User: The target is the TetR C-terminal Firmicutes type domain-containing transcriptional regulator from Virgibacillus dokdonensis.

Target sequence: MIEELIQDVISNLIHSFRAPYHNKETFILEEMKASTIKIFDHVARFSEFYPTIIHHESIMPGFQTKLCNVIKELALKDLQGAEENHTINKDLQASYQSYALLGMIIEWVKSDFKYSTKYMAEQLIYILSCKPISKVYQTSFTTETEQA

Starting minibinder: DVRRLASRVARAQAAFEGADNLDDLEELLEEAVQAYREARREHDRAERRARRDDDDDDDEDEEEIEQYYRLIIAALPLIIKILVRIEEIEQRNQ

Predicted complex (target, then binder):
Amino acid sequence: MIEELIQDVISNLIHSFRAPYHNKETFILEEMKASTIKIFDHVARFSEFYPTIIHHESIMPGFQTKLCNVIKELALKDLQGAEENHTINKDLQASYQSYALLGMIIEWVKSDFKYSTKYMAEQLIYILSCKPISKVYQTSFTTETEQA
Amino acid sequence: DVRRLASRVARAQAAFEGADNLDDLEELLEEAVQAYREARREHDRAERRARRDDDDDDDEDEEEIEQYYRLIIAALPLIIKILVRIEEIEQRNQ
């Protein structure tokens, strides 16, 4: 019963995530923002379910792991559609994004949904997209030679 | 239909308030899980129906989808509350 229930919940979540992705080739920031809003909206609409699961780990064993894996698979599909392949390992990027989303969901739930769904989605997108990546920032003044 | 399923969920929610023993909670759990699964099936059918009828205005399809989705939202937390209370009673007996 419990394992089947977990699978049913995960399947429902997958359907919620897929509805906005009819155009797979062009993921613009605005389209990703809409999909991310749907993820946080889903969590908010199940606001009595998620806190209970997080507080009572034994009720649905492995749910957080399964949720993270589903998010990773969805992110991986999005990255394959992006086509821009550099030195970034797509599997590692999808894994990073899935844990980031899960962590933000957990913290948001623990805060009793302090922020709006829109704000949560915007913050996640900004964090993942708006990195302060400049040129390699090296300070030779902090090299290992000073540790003696 | 939606009304019959909503009535089942509401009755289960009301019965949960007074359920204080494992036999009642386990029976209620089965009823709540059955209602959840039916709501999920009907929600999925409504979504498939809306996709096949691409000529429709989506307002009526979206309303049906939302009605069954609200039943999922109501039933799933009930199931979890039942499971928590079962666990609490079982721990008290150990």

Advisor: Every structure and binding effect here is a computer prediction, not a measurement.

User: The first design is L76->I + V84->A. In the starting binder, L76 packs against target V9, F46 and F49, and V84 against H56 and I59. What happens?

Advisor: Predicted binding is stronger, making this the current lead. I76 keeps target V9 and F49, A84 keeps H56, and binder Y36 and Y69 gain hydrogen bonds, though a few other contacts go. The helices may settle together better, but neither mutation can take the credit alone.

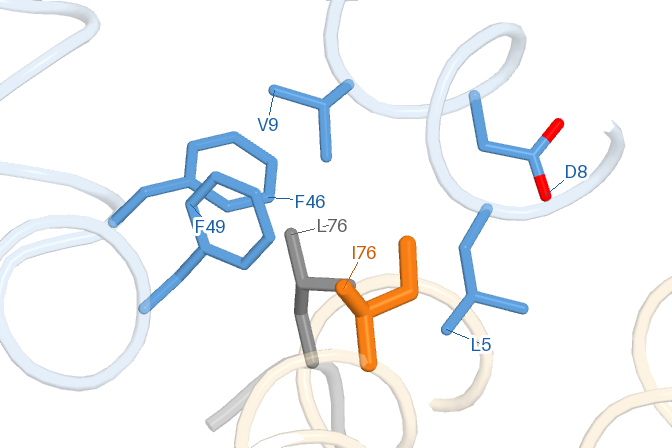
L76->I near target V9, F46 and F49, with the old side chain gray, the new one orange and target residues blue. Throughout, dashed lines are the polar contacts of just the one model drawn; the text follows the consensus of the predictions, so the two can differ.

User: What about I80->V? Binder I80 now rests on target L5, F49, T52 and M60.

Advisor: This is a better predicted binder and becomes the current lead. V80 sits against target F49, T52 and I53. Valine is also branched and hydrophobic but shorter, which probably suits a shallow patch.

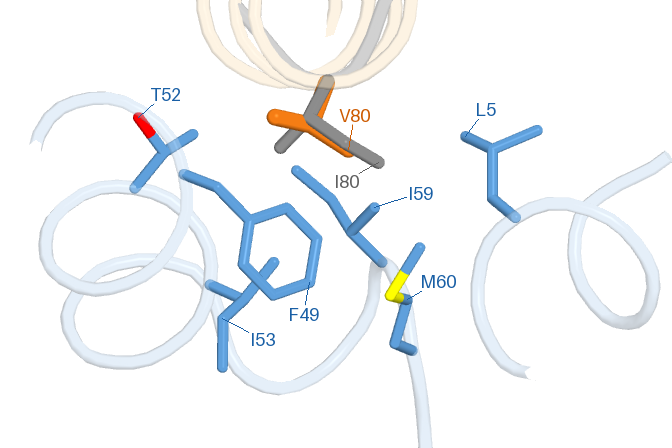
I80->V among target L5, F49, T52, I53 and M60.

User: How does I76->W + A84->S fare? Binder I76 touches target V9 and F49, and A84 touches H56.

Advisor: Predicted binding is far weaker, and the model cannot place the binder reliably. Tryptophan may be too large for the space at 76, although the serine could contribute.

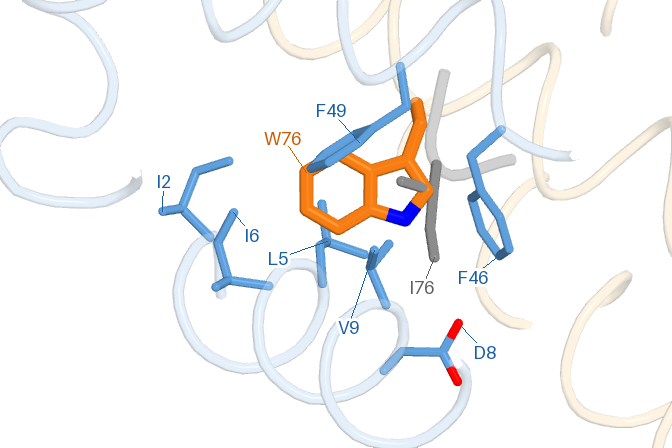
I76->W near target L5, V9, F46 and F49.

User: Next is V80->L + E87->D. Binder V80 contacts target F49, T52 and I53, while E87 hydrogen-bonds to H56 and S58.

Advisor: It is a much poorer predicted binder, again with no dependable bound structure. Leucine might crowd the patch that valine fits, and aspartate has less reach than glutamate, but their effects cannot be separated.

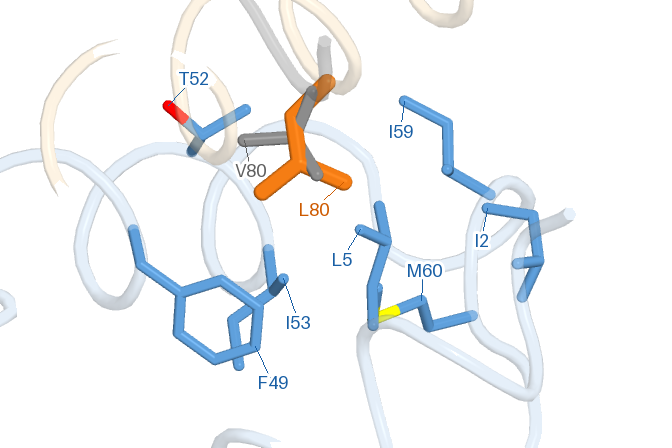
V80->L near target F49, T52, I53 and M60.

User: And V9->L + D61->L? Neither binder residue touches the target consistently.

Advisor: Predicted binding is about the same. Both leucines also stay out of the interface, which likely explains it.

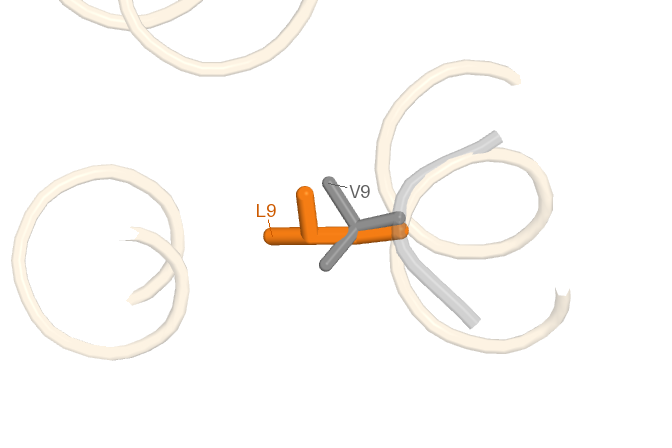
V9->L in the binder, with no target residue close enough to draw.

User: Binder E88 lies against target H56 and hydrogen-bonds to it. What does E88->Y do?

Advisor: It leaves predicted binding essentially unchanged. Y88 makes no lasting contact, so the link to target H56 from this position seems dispensable.

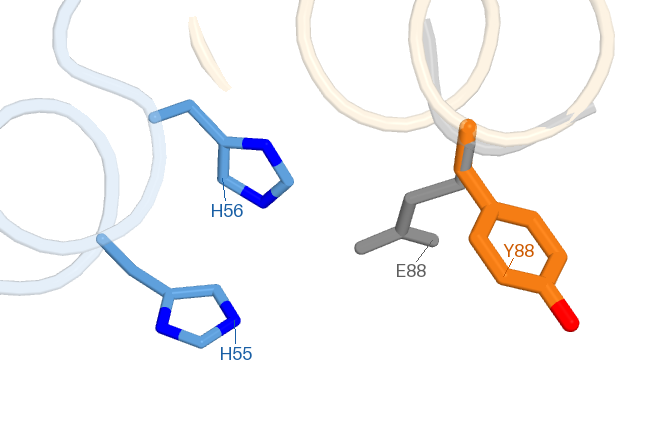
E88->Y beside target H55 and H56.

User: What about L83->W + E88->F? Binder L83 packs against target I59, and E88 bonds to H56.

Advisor: Predicted binding is much weaker. W83 spreads across target M1, I2 and I59, F88 loses H56, and binder Y36 and R40 give up contacts around target E4 and L5. Since tyrosine is tolerated at 88, the tryptophan is the likelier cause, perhaps by nudging the target's first helix away.

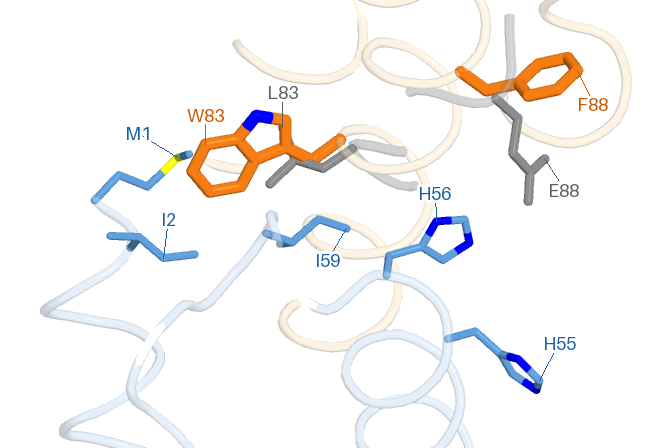
L83->W + E88->F near target M1, I2, H56 and I59.

User: How about L83->Q + E87->Q, where the binder's leucine touches target I59 and its glutamate bonds to H56 and S58?

Advisor: That is a poorer predicted binder. Q83 still meets target I59, and Q87 keeps only the bond to S58. A polar amide is probably a worse partner than leucine for I59, though this pair does not isolate it.

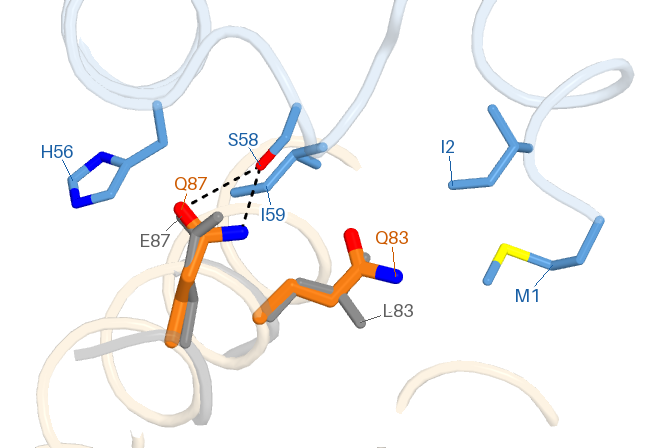
L83->Q + E87->Q near target H56, S58 and I59.

User: Next is Y36->W + L83->G. Binder Y36 packs against target E4, L5 and D8, hydrogen-bonding to D8 and the backbone of E4 and L5. L83 rests on I59.

Advisor: Predicted binding is far weaker. W36 keeps the packing and the bond to target D8 but loses the backbone bonds, while G83 only grazes I59. Either loss could matter, and glycine may also loosen the binder's helix.

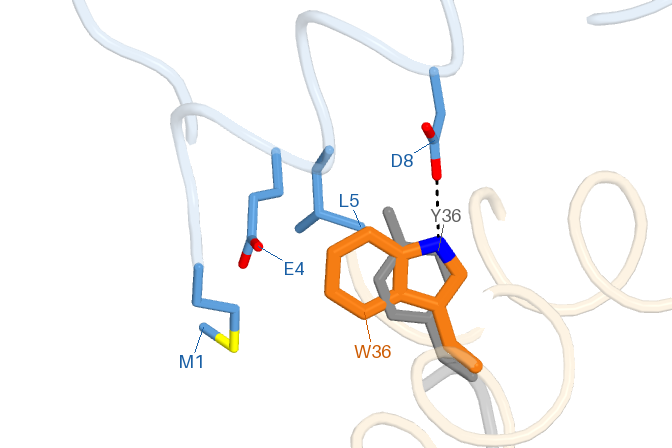
Y36->W beside target E4, L5 and D8.

User: What does A84->V do by itself? Binder A84 touches target H56.

Advisor: Restoring the valine gives a poorer predicted binder. V84 reaches target I59 as well as H56, but binder R40, I72 and E88 lose contacts. The extra bulk seems to shift the binder, suggesting that alanine contributes to the first design's gain.

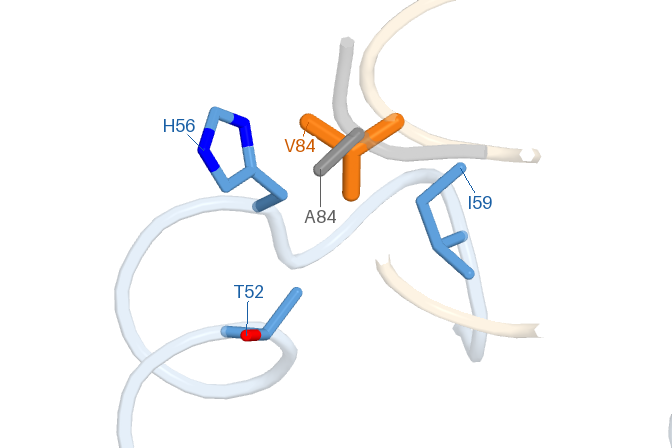
A84->V near target T52, H56 and I59.

User: And R37->Y + P77->G? Binder R37 forms a salt bridge with target E4, and P77 packs against E48 and F49.

Advisor: Predicted binding is stronger, and this becomes the current lead. Y37 lies against target E4 and hydrogen-bonds to it, while G77 hardly reaches E48 and F49. Binder E66, Y69 and I73 pick up target R45, as Y36, R40 and I72 each give something up. Removing proline may relax the helix, or the tyrosine may cover E4 better; the credit belongs to the pair.

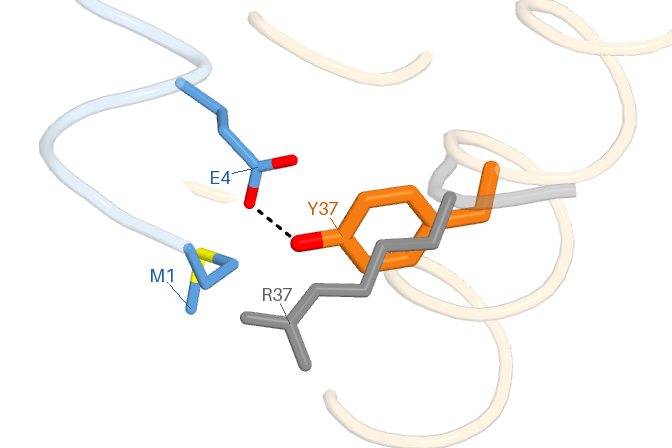
R37->Y near target M1 and E4.

User: Binder E66 now has a salt bridge with target R45, and E88 bonds to H56. How does E66->K + E88->Q fare?

Advisor: There is little change in predicted binding. K66 has no stable contact, binder Y69 leaves target R45, and Q88 touches H56 without the hydrogen bond. These polar links probably add little because water competes for them.

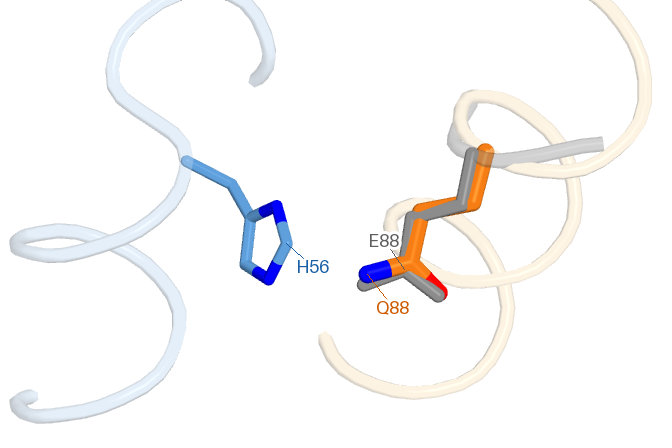
E88->Q beside target H56.

User: What about Y37->R + I76->F? Binder Y37 packs on and bonds to target E4, and I76 touches L5, V9 and F49.

Advisor: This is a far poorer predicted binder. R37 regains its salt bridge and F76 adds target F46 and M60, but binder Y36, I79 and V80 lose contacts. Earlier leads carry R37, so suspicion falls mainly on the phenylalanine, whose ring may prop the surfaces apart.

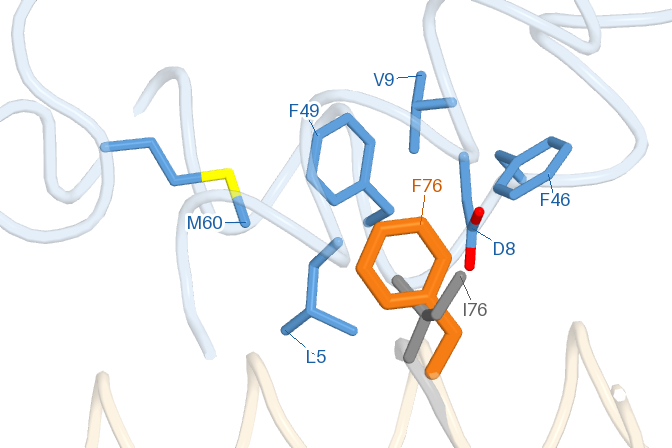
I76->F among target L5, V9, F46, F49 and M60.

User: Binder E87 hydrogen-bonds to target H56 and S58. What happens with E87->A?

Advisor: Predicted binding stays about level, although A87 has no regular contact. Those bonds appear optional, which points toward the mutations at 80 and 83 in the earlier pairs that changed E87.

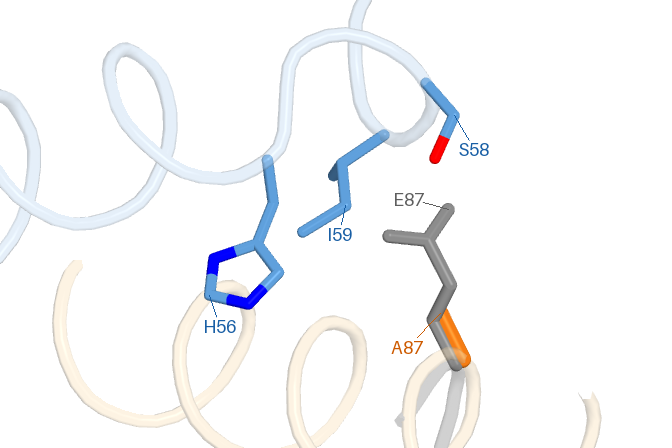
E87->A near target H56, S58 and I59.

User: And R40->L + E87->R? Binder R40 forms salt bridges with target E4 and D8, and E87 bonds to H56 and S58.

Advisor: Predicted binding is weaker. L40 merely brushes target D8, and R87 scarcely meets S58 and I59. With alanine tolerated at 87, the lost salt bridges are the likelier reason, though arginine at 87 may carry its own cost.

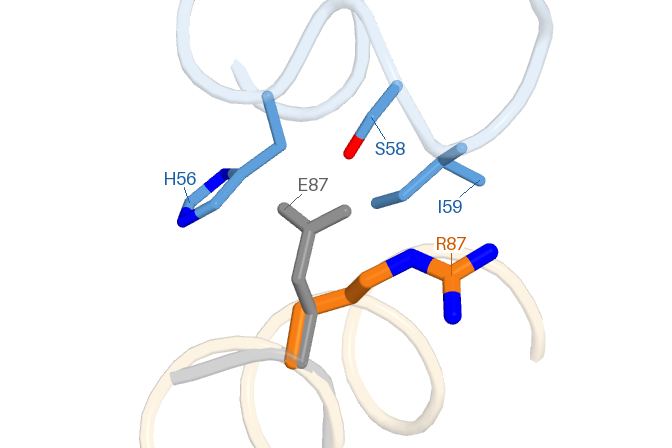
E87->R near target H56, S58 and I59.

User: Next is Y36->L + R40->E. Binder Y36 packs on target L5 and bonds to D8 and the E4 backbone, while R40 pairs with E4 and D8.

Advisor: The result is a much poorer predicted binder. L36 is only just in reach of target L5 and D8, and E40 puts a negative charge beside D8. Lost hydrogen bonds and charge repulsion plausibly both hurt.

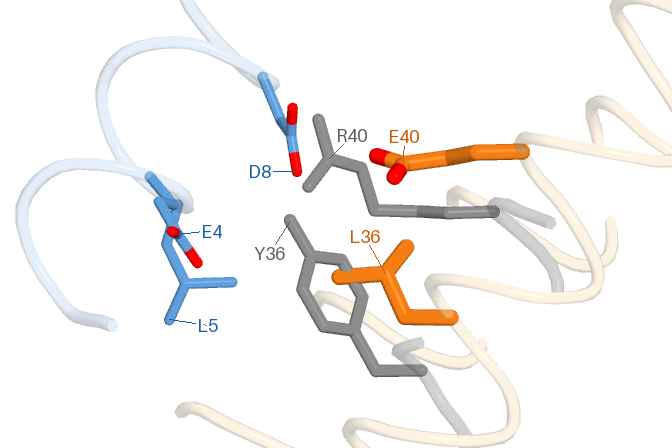
Y36->L + R40->E facing target E4, L5 and D8.

User: How does I76->V + A84->K do? Binder I76 contacts target L5, V9 and F49, and A84 contacts H56.

Advisor: Predicted binding is far weaker. V76 trades target L5 for F46, K84 extends over T52, H56 and I59, and binder Y36, Y37 and R40 lose contacts with E4. Lysine may crowd position 84, as valine seems to, while the shorter residue at 76 may underfill its site.

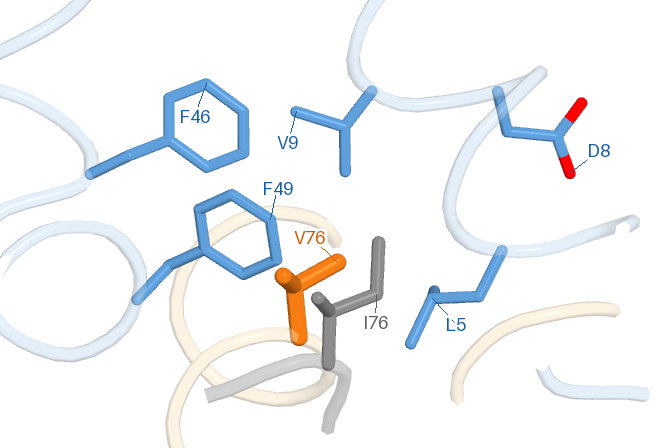
I76->V near target L5, V9, F46 and F49.

User: What about Y36->M + A84->K? Binder Y36 touches target L5 and bonds to D8 and the E4 backbone, and A84 rests on H56.

Advisor: This too is a far poorer predicted binder. M36 packs against target L5 and D8 without hydrogen bonds. K84 touches T52 and I59 and bonds to H56, but binder R40 loses its bridge to E4 and Y69 its bond to N12. Both the missing hydroxyl and the bulk at 84 are plausible causes.

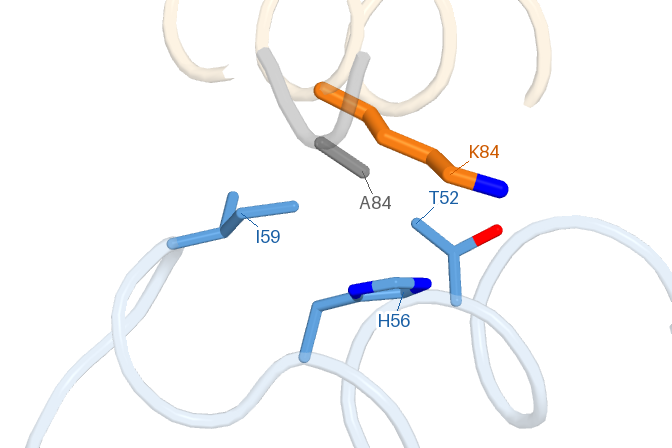
A84->K near target T52, H56 and I59.

User: Which design is best overall, and what does this target want?

Advisor: The best carries R37->Y + L76->I + P77->G + I80->V + V84->A. It is a far better predicted binder than the start, with a confidently modelled interface.

Its sequence: DVRRLASRVARAQAAFEGADNLDDLEELLEEAVQAYYEARREHDRAERRARRDDDDDDDEDEEEIEQYYRLIIAAIGLIVKILARIEEIEQRNQ

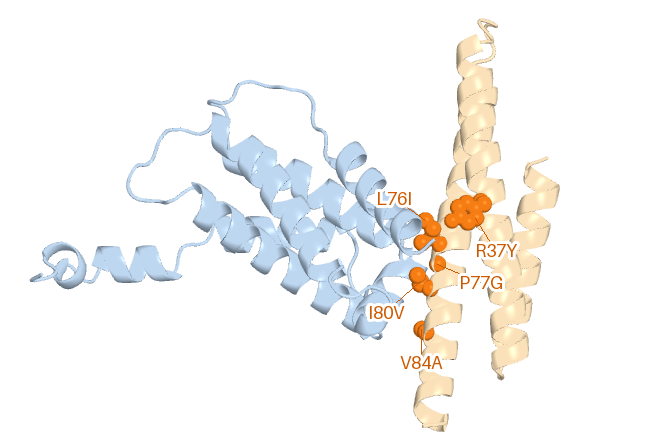
The whole final complex, with the target pale blue, the binder pale orange and side chains that differ from the start as orange spheres.

The predictions favor modest hydrophobic side chains along the binder's third helix: isoleucine at 76 against target L5, V9 and F49, valine at 80 against F49, T52 and I53, leucine at 83 against I59, and alanine at 84 against H56. The choices at 80 and 84 rest on single mutations, the others on paired ones.

On the binder's second helix, they favor partners for the target's acidic E4 and D8: a hydrogen-bonding tyrosine at 36 and a positive arginine at 40. Tyrosine at 37 and glycine at 77 are favored as a pair. Binder positions 66, 87 and 88 look tolerant.

They argue against large aromatics at 76 or 83, a polar residue or glycine at 83, valine or lysine at 84, replacing Y36, and a negative charge at 40. Bigger side chains here often touch more of the target yet give weaker predicted binding, so a close fit appears to matter more than added contact.